Biochemist: The target is a carrier domain-containing protein from Pseudomonas: MNSAQVQEEVSLLWRKVLPEGEFDQYSDFISAGGNSLKVISLFVQIMKKFNVKLEIKNFARLNTINNQADFISNEIRRRNA

The starting design is an antibody Fv, numbered sequentially along its heavy chain (HC) and light chain (LC): VH: QVQLQESGAEVMKPGASVKISCKATGYSILDYWMEWMKQRPGGGLEYIGEISYAFGLIYYNEKFKGKATFTADTSSNTAYMQLSSLTSEDSAVYYCARSDEDDEYWGQGTTLTVSS VL: DIELTQSPATLSVTPGDSVSLSCRASQSVERALHWYQQKSHEPPRLLIKYVSELQSGIPSRFSGSGSGTDFTLSINSVETEDFGMYFCGQRGPFSLTFGGGTKLEIK

The two are predicted to dock like this:
């Protein structure tokens, strides 16, 4: 899965968790209507979708679609590189 | 700094249950997945499973479903693994471990001997 | 199910020798292969992640190579503290499979 595909899939997960939210790839998840429970829900869905492991403390640096997609892409690359 | 301290050695009879503890210091068990491993005499290592207390997720290796159960006491920062219906096949050293993208920490191991 | 076969089972060497330990996977694991060291009466210690990423504090005489199904751990000029068991491990996000191990012992 390439970086653009990852970003698109992450955006779809944000829409599921924030159905009424207004956001783009640089929006902060909390500012877009997220909260602690929604962060947990989002991260669980990311782990299932991309088969990657996340820690809850990662959210500080994984607060946008862009940052999440970069992290996921890097994890996939380390496995395949 | 980061340390995982497991409970002491256990000698148990077949059919009993045992609960192994893993106390974390230097971090909160809420912040990381906790993994459990089994090492039989002769050196073979097996993954039992892992738990995230923050995400409320548990994964068991299929071989250990129904055998192992993971719990915790967050107030004492201690993870637990219970093994049920013990047999001689359960005699092993059991490890807890914390692994993330960069670091891995292991407990010192708990020796379980199941004998009649 | 992925199986990891390590060879040889035992490797007897003199300090100063250079050695290679083999790990073969039953199917491709790409680069998701890691190496662990275990000394007597100690828990395993992670040496190398993702085939060749040496962990902090691990001496540079350790190195890893391979991909797919065939992987090697190399120790250049074995030192006395290096004797013990070595395991390869295939790690997915929520799974871990170990090889049977190679015992590195003094000749």
């Amino acid at each position: 899965m390439n970086s653009a595909q990852v970003q698109e899939e992450v955006s779809l997960l944000w829409r599921k968790v924030l159905p009424e939210g207004e956001f783009d790839q640089y929006s902060d998840f909390i500012s877009a209507g997220g909260n602690s429970l929604k962060v947990i829900s989002l991260f669980v869905q990311i782990m299932k979708k991309f088969n990657v492991k996340l820690e809850i403390k990662n959210f500080a640096r994984l607060n946008t679609i862009n940052n999440q997609a970069d992290f996921i892409s890097n994890e996939i690359r380390r496995r395949n590189a | 700094q980061v340390q995982l301290q497991e409970s002491g050695a256990e000698v148990m009879k077949p059919g009993a249950s045992v609960k192994i503890s893993c106390k974390a210091t230097g971090y909160s068990i809420l912040d990381y997945w906790m993994e459990w491993m089994k090492q039989r005499p002769g050196g073979g290592l097996e993954y039992i499973g892992e738990i995230s207390y923050a995400f409320g997720l548990i994964y068991y290796n299929e071989k250990f479903k129904g055998k192992a159960t993971f719990t915790a006491d967050t107030s004492s920062n201690t993870a637990y693994m219970q093994l049920s219906s013990l047999t001689s096949e359960d005699s092993a050293v059991y490890y807890c471990a914390r692994s993330d993208e960069d670091d891995e920490y292991w407990g010192q191991g708990t020796t379980l001997t199941v004998s009649s | 199910d992925i199986e990891l076969t390590q060879s040889p089972a035992t490797l007897s060497v003199t300090p100063g020798d250079s050695v290679s330990l083999s790990c073969r996977a039953s199917q491709s694991v790409e680069r998701a292969l890691h190496w662990y060291q275990q000394k007597s009466h100690e828990p395993p210690r992670l040496l190398i992640k993702y085939v060749s990423e040496l962990q902090s504090g691990i001496p540079s005489r350790f190195s890893g190579s391979g991909s797919g199904t065939d992987f090697t751990l190399s120790i250049n000029s074995v030192e006395t503290e290096d004797f013990g068991m070595y395991f390869c491990g295939q790690r997915g996000p929520f799974s871990l499979t170990f090889g049977g191990g190679t015992k590195l012992e003094i000749k």

How does it sit?

Structural biologist: All the structures and outcomes here are computed predictions, unverified by measurement. HC Phe55 lies on a hydrophobic patch around the target's Ile40, Phe43, Val44, Met47 and Ile56. HC Trp33 rests against target Met47 and Lys53 and hydrogen-bonds to the backbone of Leu54. HC Glu35 and HC Glu50 form salt bridges with target Lys53, as HC Glu101 does with Arg61. The LC meets the target's loop from Asn51 to Lys53 and its tail from Arg78 to Ala81.

Biochemist: The first round is HC Phe55Met, in CDR-H2. What does the phenylalanine touch?

Structural biologist: That whole patch, plus target Leu54 and Glu55. The change ranks worse. Methionine keeps only Ile40, Met47 and Ile56, although HC Glu101 gains a backbone hydrogen bond to target Arg78. A slender chain probably covers this surface less well than a ring.

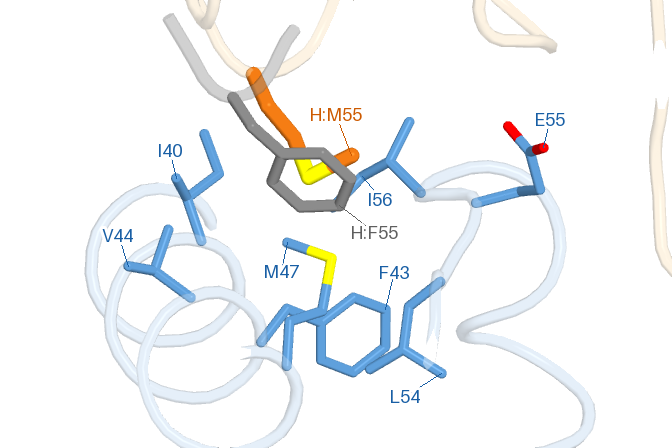
HC Phe55Met beside target Ile40, Phe43, Met47 and Ile56, with the old side chain gray, the new one orange and the target's residues blue. Here and below, any dashes link polar atoms that lie close in one sampled model; some don't hold up in repeat predictions, and the text doesn't count them.

Biochemist: What about HC Phe55Leu, on the same patch?

Structural biologist: It comes out far behind in the prediction. Leucine also holds target Ile40, Met47 and Ile56 while losing Phe43 and Val44, so hydrophobicity alone seems insufficient. The contacts don't explain why it trails methionine.

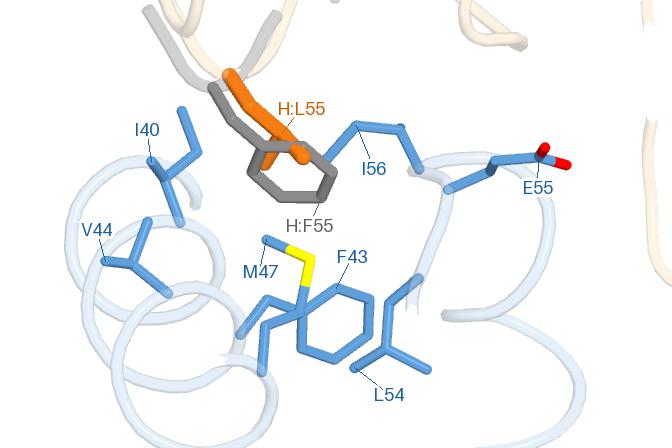
HC Phe55Leu with target Ile40, Phe43, Val44, Met47 and Ile56.

Biochemist: And LC Glu30Gly, in CDR-L1?

Structural biologist: The glutamate only grazes target Arg79 and Asn80. Glycine ranks better and enters the working design. It brushes Arg79 and Ala81, while LC Phe94 gains packing on target Val52. Shedding a side chain that does little may let the LC settle more comfortably.

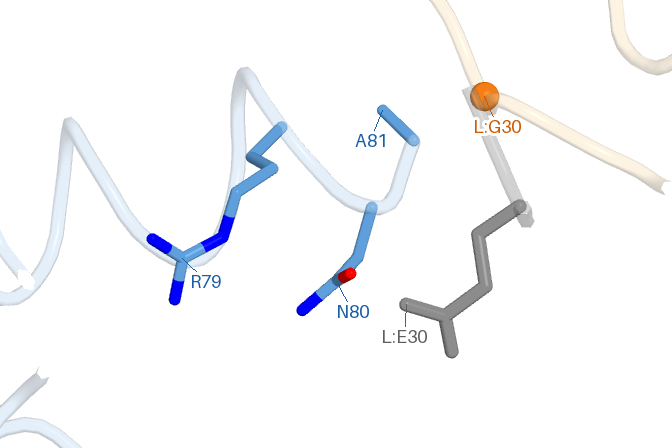
LC Glu30Gly near target Arg79, Asn80 and Ala81.

Biochemist: How does HC Leu57Tyr fare?

Structural biologist: The leucine sits at the patch's edge, lightly touching target Val44 and Met47. The change is predicted to be very harmful. Tyrosine lies against target Lys48 instead, suggesting that the larger ring fits poorly where leucine sits.

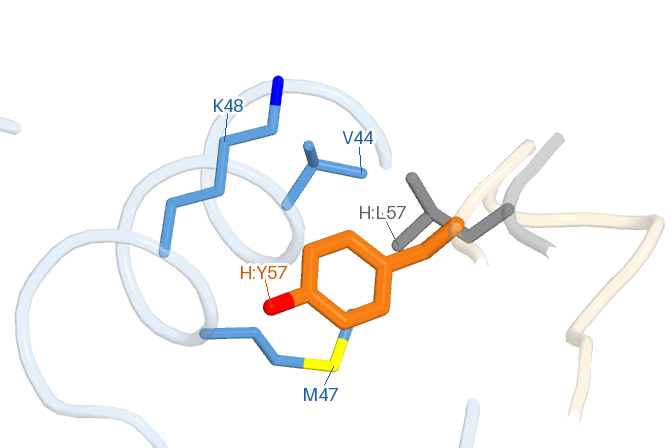
HC Leu57Tyr with target Val44, Met47 and Lys48.

Biochemist: HC Phe55Met comes up again, now alongside LC Gly30.

Structural biologist: The phenylalanine still spans the patch, and replacing it again ranks worse. Methionine reaches just target Ile40, Met47 and Ile56, and LC Phe94 loses target Val52. The glycine apparently cannot make up for the missing ring.

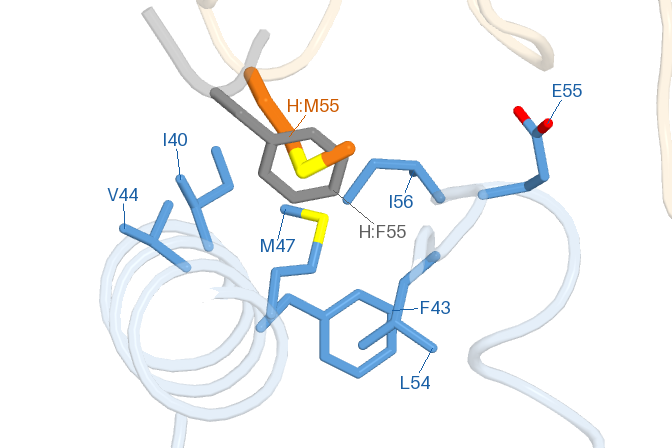
HC Phe55Met among target Ile40, Phe43, Val44, Met47 and Ile56.

Biochemist: The next round pairs HC Phe55Tyr with LC Tyr50Arg.

Structural biologist: HC Phe55 covers the patch, and LC Tyr50 leans on target Arg78. Together the changes rank far worse, and no reliable binding arrangement emerges. A hydroxyl on a nonpolar surface or an arginine facing another arginine could be responsible; this round cannot separate them.

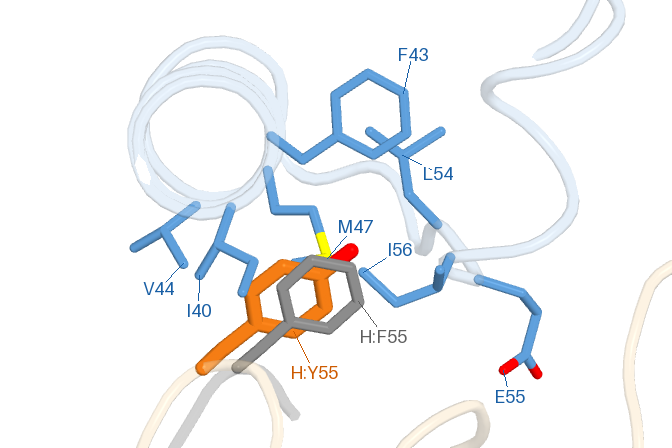
HC Phe55Tyr laid onto the earlier design's pose, with target Ile40, Phe43, Met47 and Ile56.

Biochemist: What happens with LC Gly30Ser plus LC Phe94Tyr?

Structural biologist: The glycine skims target Arg79 and Ala81, and the phenylalanine rests on Val52 and Lys53. This pair comes out far behind in the prediction. The binder shifts, neither new residue holds a lasting contact, and LC Pro93 loses target Val52. Both changes add a hydroxyl and some bulk, and either might disturb the fit.

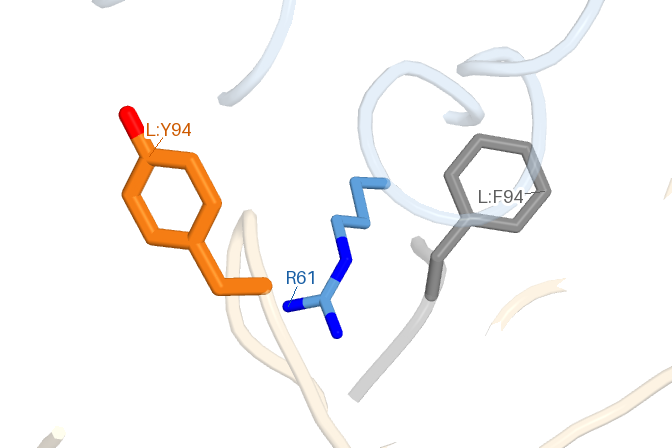
LC Phe94Tyr, with the old binder laid onto the new pose and target Arg61 drawn.

Biochemist: And HC Phe55Leu together with HC Asp102Glu?

Structural biologist: Phe55 is on its patch, while Asp102, in CDR-H3, forms a salt bridge with target Lys57. The combination ranks far worse. Leucine again covers only part of the patch, and the longer glutamate loses the bridge. Since leucine alone already does badly, the glutamate's share is unclear.

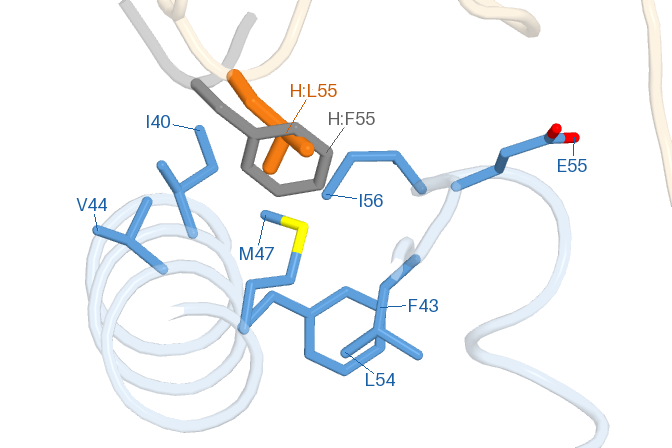
HC Phe55Leu against target Ile40, Phe43, Val44, Met47 and Ile56.

Biochemist: What does HC Phe55Tyr do by itself?

Structural biologist: It adds just a hydroxyl to the ring covering the patch, and is predicted to be strongly harmful. Tyrosine hydrogen-bonds to the backbone of target Leu54 but gives up Ile40 and Glu55, and LC Phe94 loses target Val52. Accommodating the hydroxyl probably displaces the ring, at a cost the new bond doesn't repay.

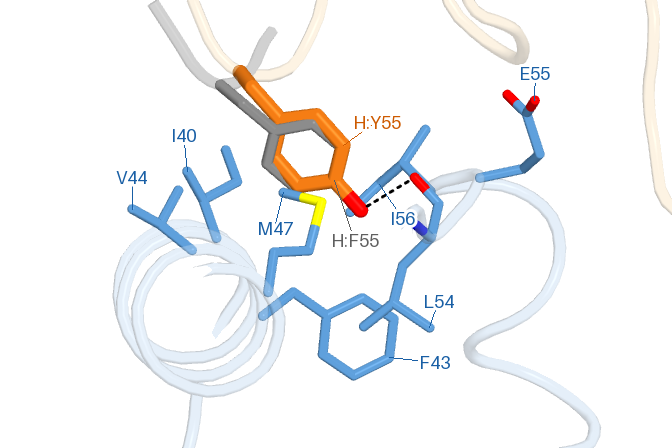
HC Phe55Tyr with target Ile40, Phe43, Met47, Leu54 and Ile56.

Biochemist: Then comes HC Met34Ile with LC Arg31Leu.

Structural biologist: The methionine has no regular contact with the target, and the arginine lies against target Ala81. The pair comes out ahead in the prediction, so both join the working design. HC Ile34 also stays off the target, while LC Leu31 keeps Ala81 and makes a backbone-to-backbone hydrogen bond with target Arg78. Removing a positive charge near the target's arginines may help, or isoleucine may steady its loop; neither change is isolated.

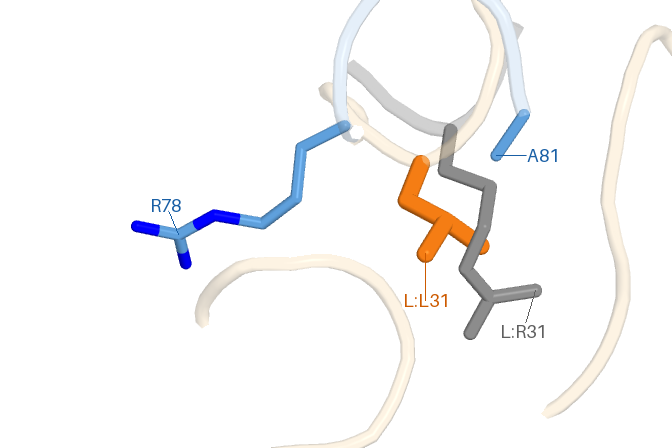
LC Arg31Leu beside target Arg78 and Ala81.

Biochemist: What about LC Gly92Asp, in CDR-L3?

Structural biologist: This glycine makes no persistent contact with the target. Aspartate ranks far worse, leaving the model unsure how the partners meet. Contacts offer no explanation, but the loop may need glycine's flexibility or small size to position LC Pro93 and LC Phe94.

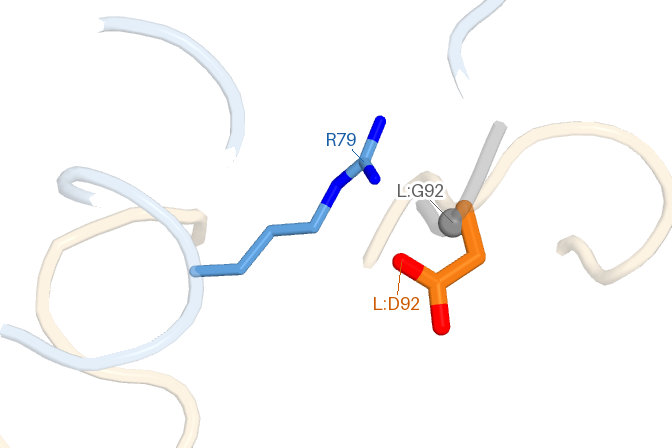
LC Gly92Asp laid onto the earlier design's pose, near target Arg79.

Biochemist: And LC Ala32Ser?

Structural biologist: The alanine just reaches target Arg78. The change is predicted to be harmless but no improvement, so alanine stays. Serine brushes both Arg78 and Arg79, apparently too lightly to matter.

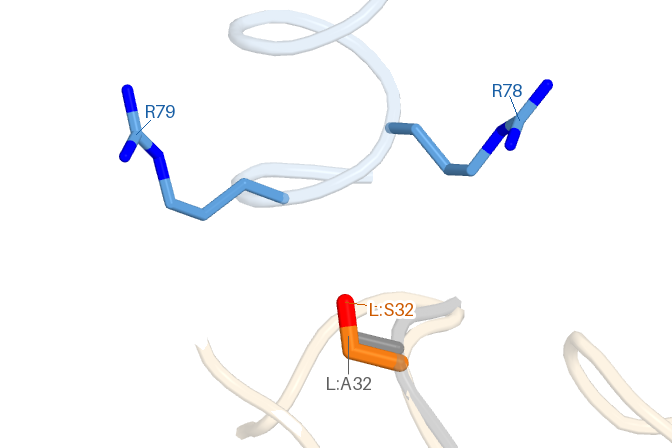
LC Ala32Ser next to target Arg78 and Arg79.

Biochemist: How about HC Glu101Lys?

Structural biologist: The glutamate pairs with target Arg61. Reversing its charge comes out far behind in the prediction, with no dependable placement of the binder. Lysine cannot make that salt bridge and would probably be repelled by target Arg61 and nearby Lys57.

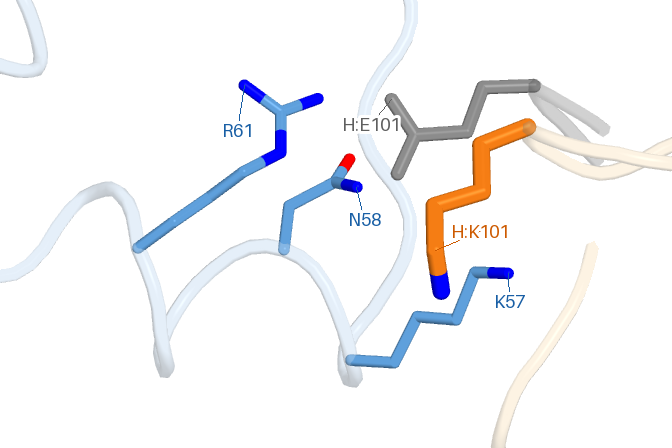
HC Glu101Lys laid onto the earlier design's pose, with target Lys57, Asn58 and Arg61.

Biochemist: The next change is HC Ala54Ile.

Structural biologist: The alanine, beside HC Phe55, touches target Ile56. Isoleucine is predicted to be helpful and becomes part of the working design. It contacts both Ile40 and Ile56, and HC Asp31 now meets target Ile56 too, though HC Phe55 loses target Leu54. The branched side chain likely covers hydrophobic surface that alanine leaves exposed.

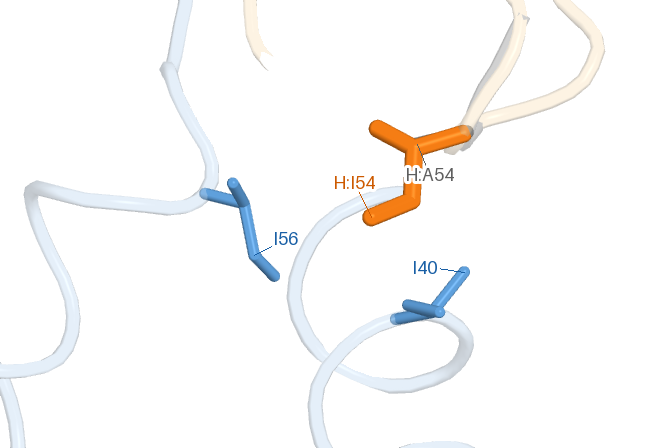
HC Ala54Ile with target Ile40 and Ile56.

Biochemist: With that neighbor in place, how does HC Phe55Tyr fare?

Structural biologist: The phenylalanine still covers the patch and touches target Glu55. Tyrosine once more ranks far worse, this time without a trustworthy pose. That fits the idea that the site accommodates a hydroxyl poorly.

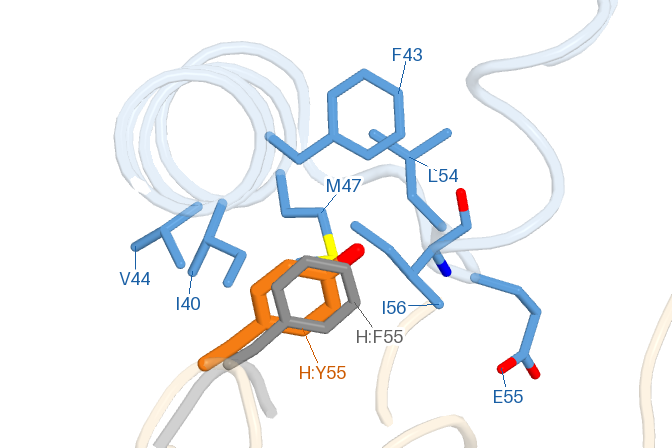
HC Phe55Tyr laid onto the earlier design's pose, among target Ile40, Phe43, Val44, Met47 and Ile56.

Biochemist: And HC Ile54Tyr?

Structural biologist: The isoleucine nestles against target Ile40 and Ile56. Replacing it is predicted to be very harmful. Tyrosine finds no stable contact, HC Asp31 loses target Ile56, and the bridge from HC Glu101 to target Arg61 breaks. The ring is probably too large for this space and pushes the binder out of position.

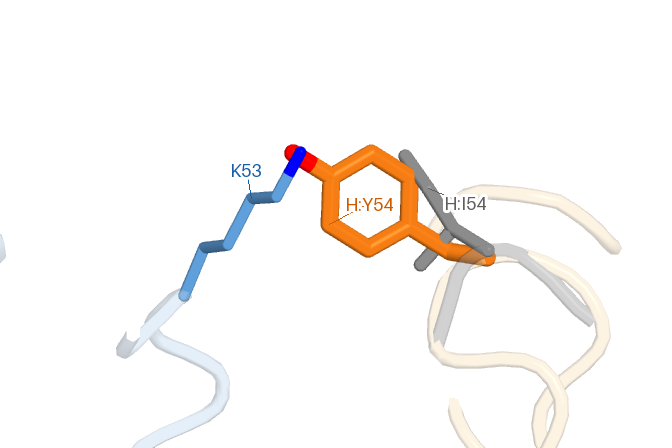
HC Ile54Tyr, with the old binder laid onto the new pose and target Lys53 drawn.

Biochemist: What does LC Ser28Asp do?

Structural biologist: The serine makes glancing contact with target Ala81. Aspartate ranks far worse, and the complex has no convincing arrangement. So faint a contact hardly explains this, though the acid might be repelled by the terminal carboxylate of Ala81.

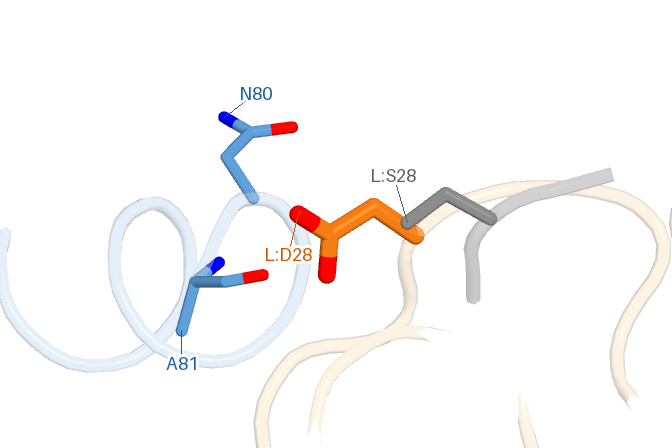
LC Ser28Asp laid onto the earlier design's pose, near target Asn80 and Ala81.

Biochemist: Which design is best overall?

Structural biologist: The one carrying HC Met34Ile, HC Ala54Ile, LC Glu30Gly and LC Arg31Leu. It ranks far better than the start, and its interface is predicted with confidence: VH: QVQLQESGAEVMKPGASVKISCKATGYSILDYWIEWMKQRPGGGLEYIGEISYIFGLIYYNEKFKGKATFTADTSSNTAYMQLSSLTSEDSAVYYCARSDEDDEYWGQGTTLTVSS VL: DIELTQSPATLSVTPGDSVSLSCRASQSVGLALHWYQQKSHEPPRLLIKYVSELQSGIPSRFSGSGSGTDFTLSINSVETEDFGMYFCGQRGPFSLTFGGGTKLEIK

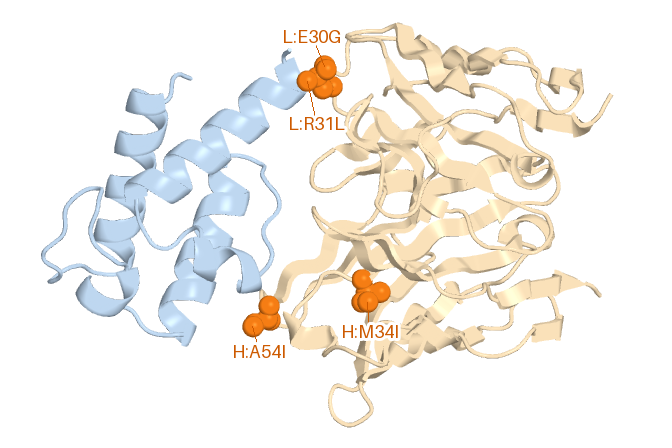
The whole final complex, with the target pale blue, the binder pale orange and side chains that differ from the start as orange spheres.

Biochemist: So what does this target want from a binder?

Structural biologist: The predictions favor close nonpolar cover of its Ile40, Phe43, Val44, Met47 and Ile56: phenylalanine at HC 55, isoleucine at HC 54, and leucine over tyrosine at HC 57. They also favor acids facing its basic residues, especially HC Glu101 opposite Arg61. In the final model, HC Asp100 and HC Asp102 pair with target Lys57, while HC Glu35, HC Glu50 and HC Trp33 meet target Lys53, though none of these is changed alone.

On the LC, Pro93 and Phe94 cover target Val52, and Tyr50 rests on target Arg78. Near the target's tail, the predictions prefer LC Gly30 to glutamate, and favor LC Leu31 at least in company with HC Ile34. They argue against methionine, leucine or tyrosine at HC 55, tyrosine at HC 54, and lysine at HC 101. Despite the target's many positive charges at this site, they also disfavor aspartate at LC 28 or LC 92, so an acid seems useful only where it fits and has a partner.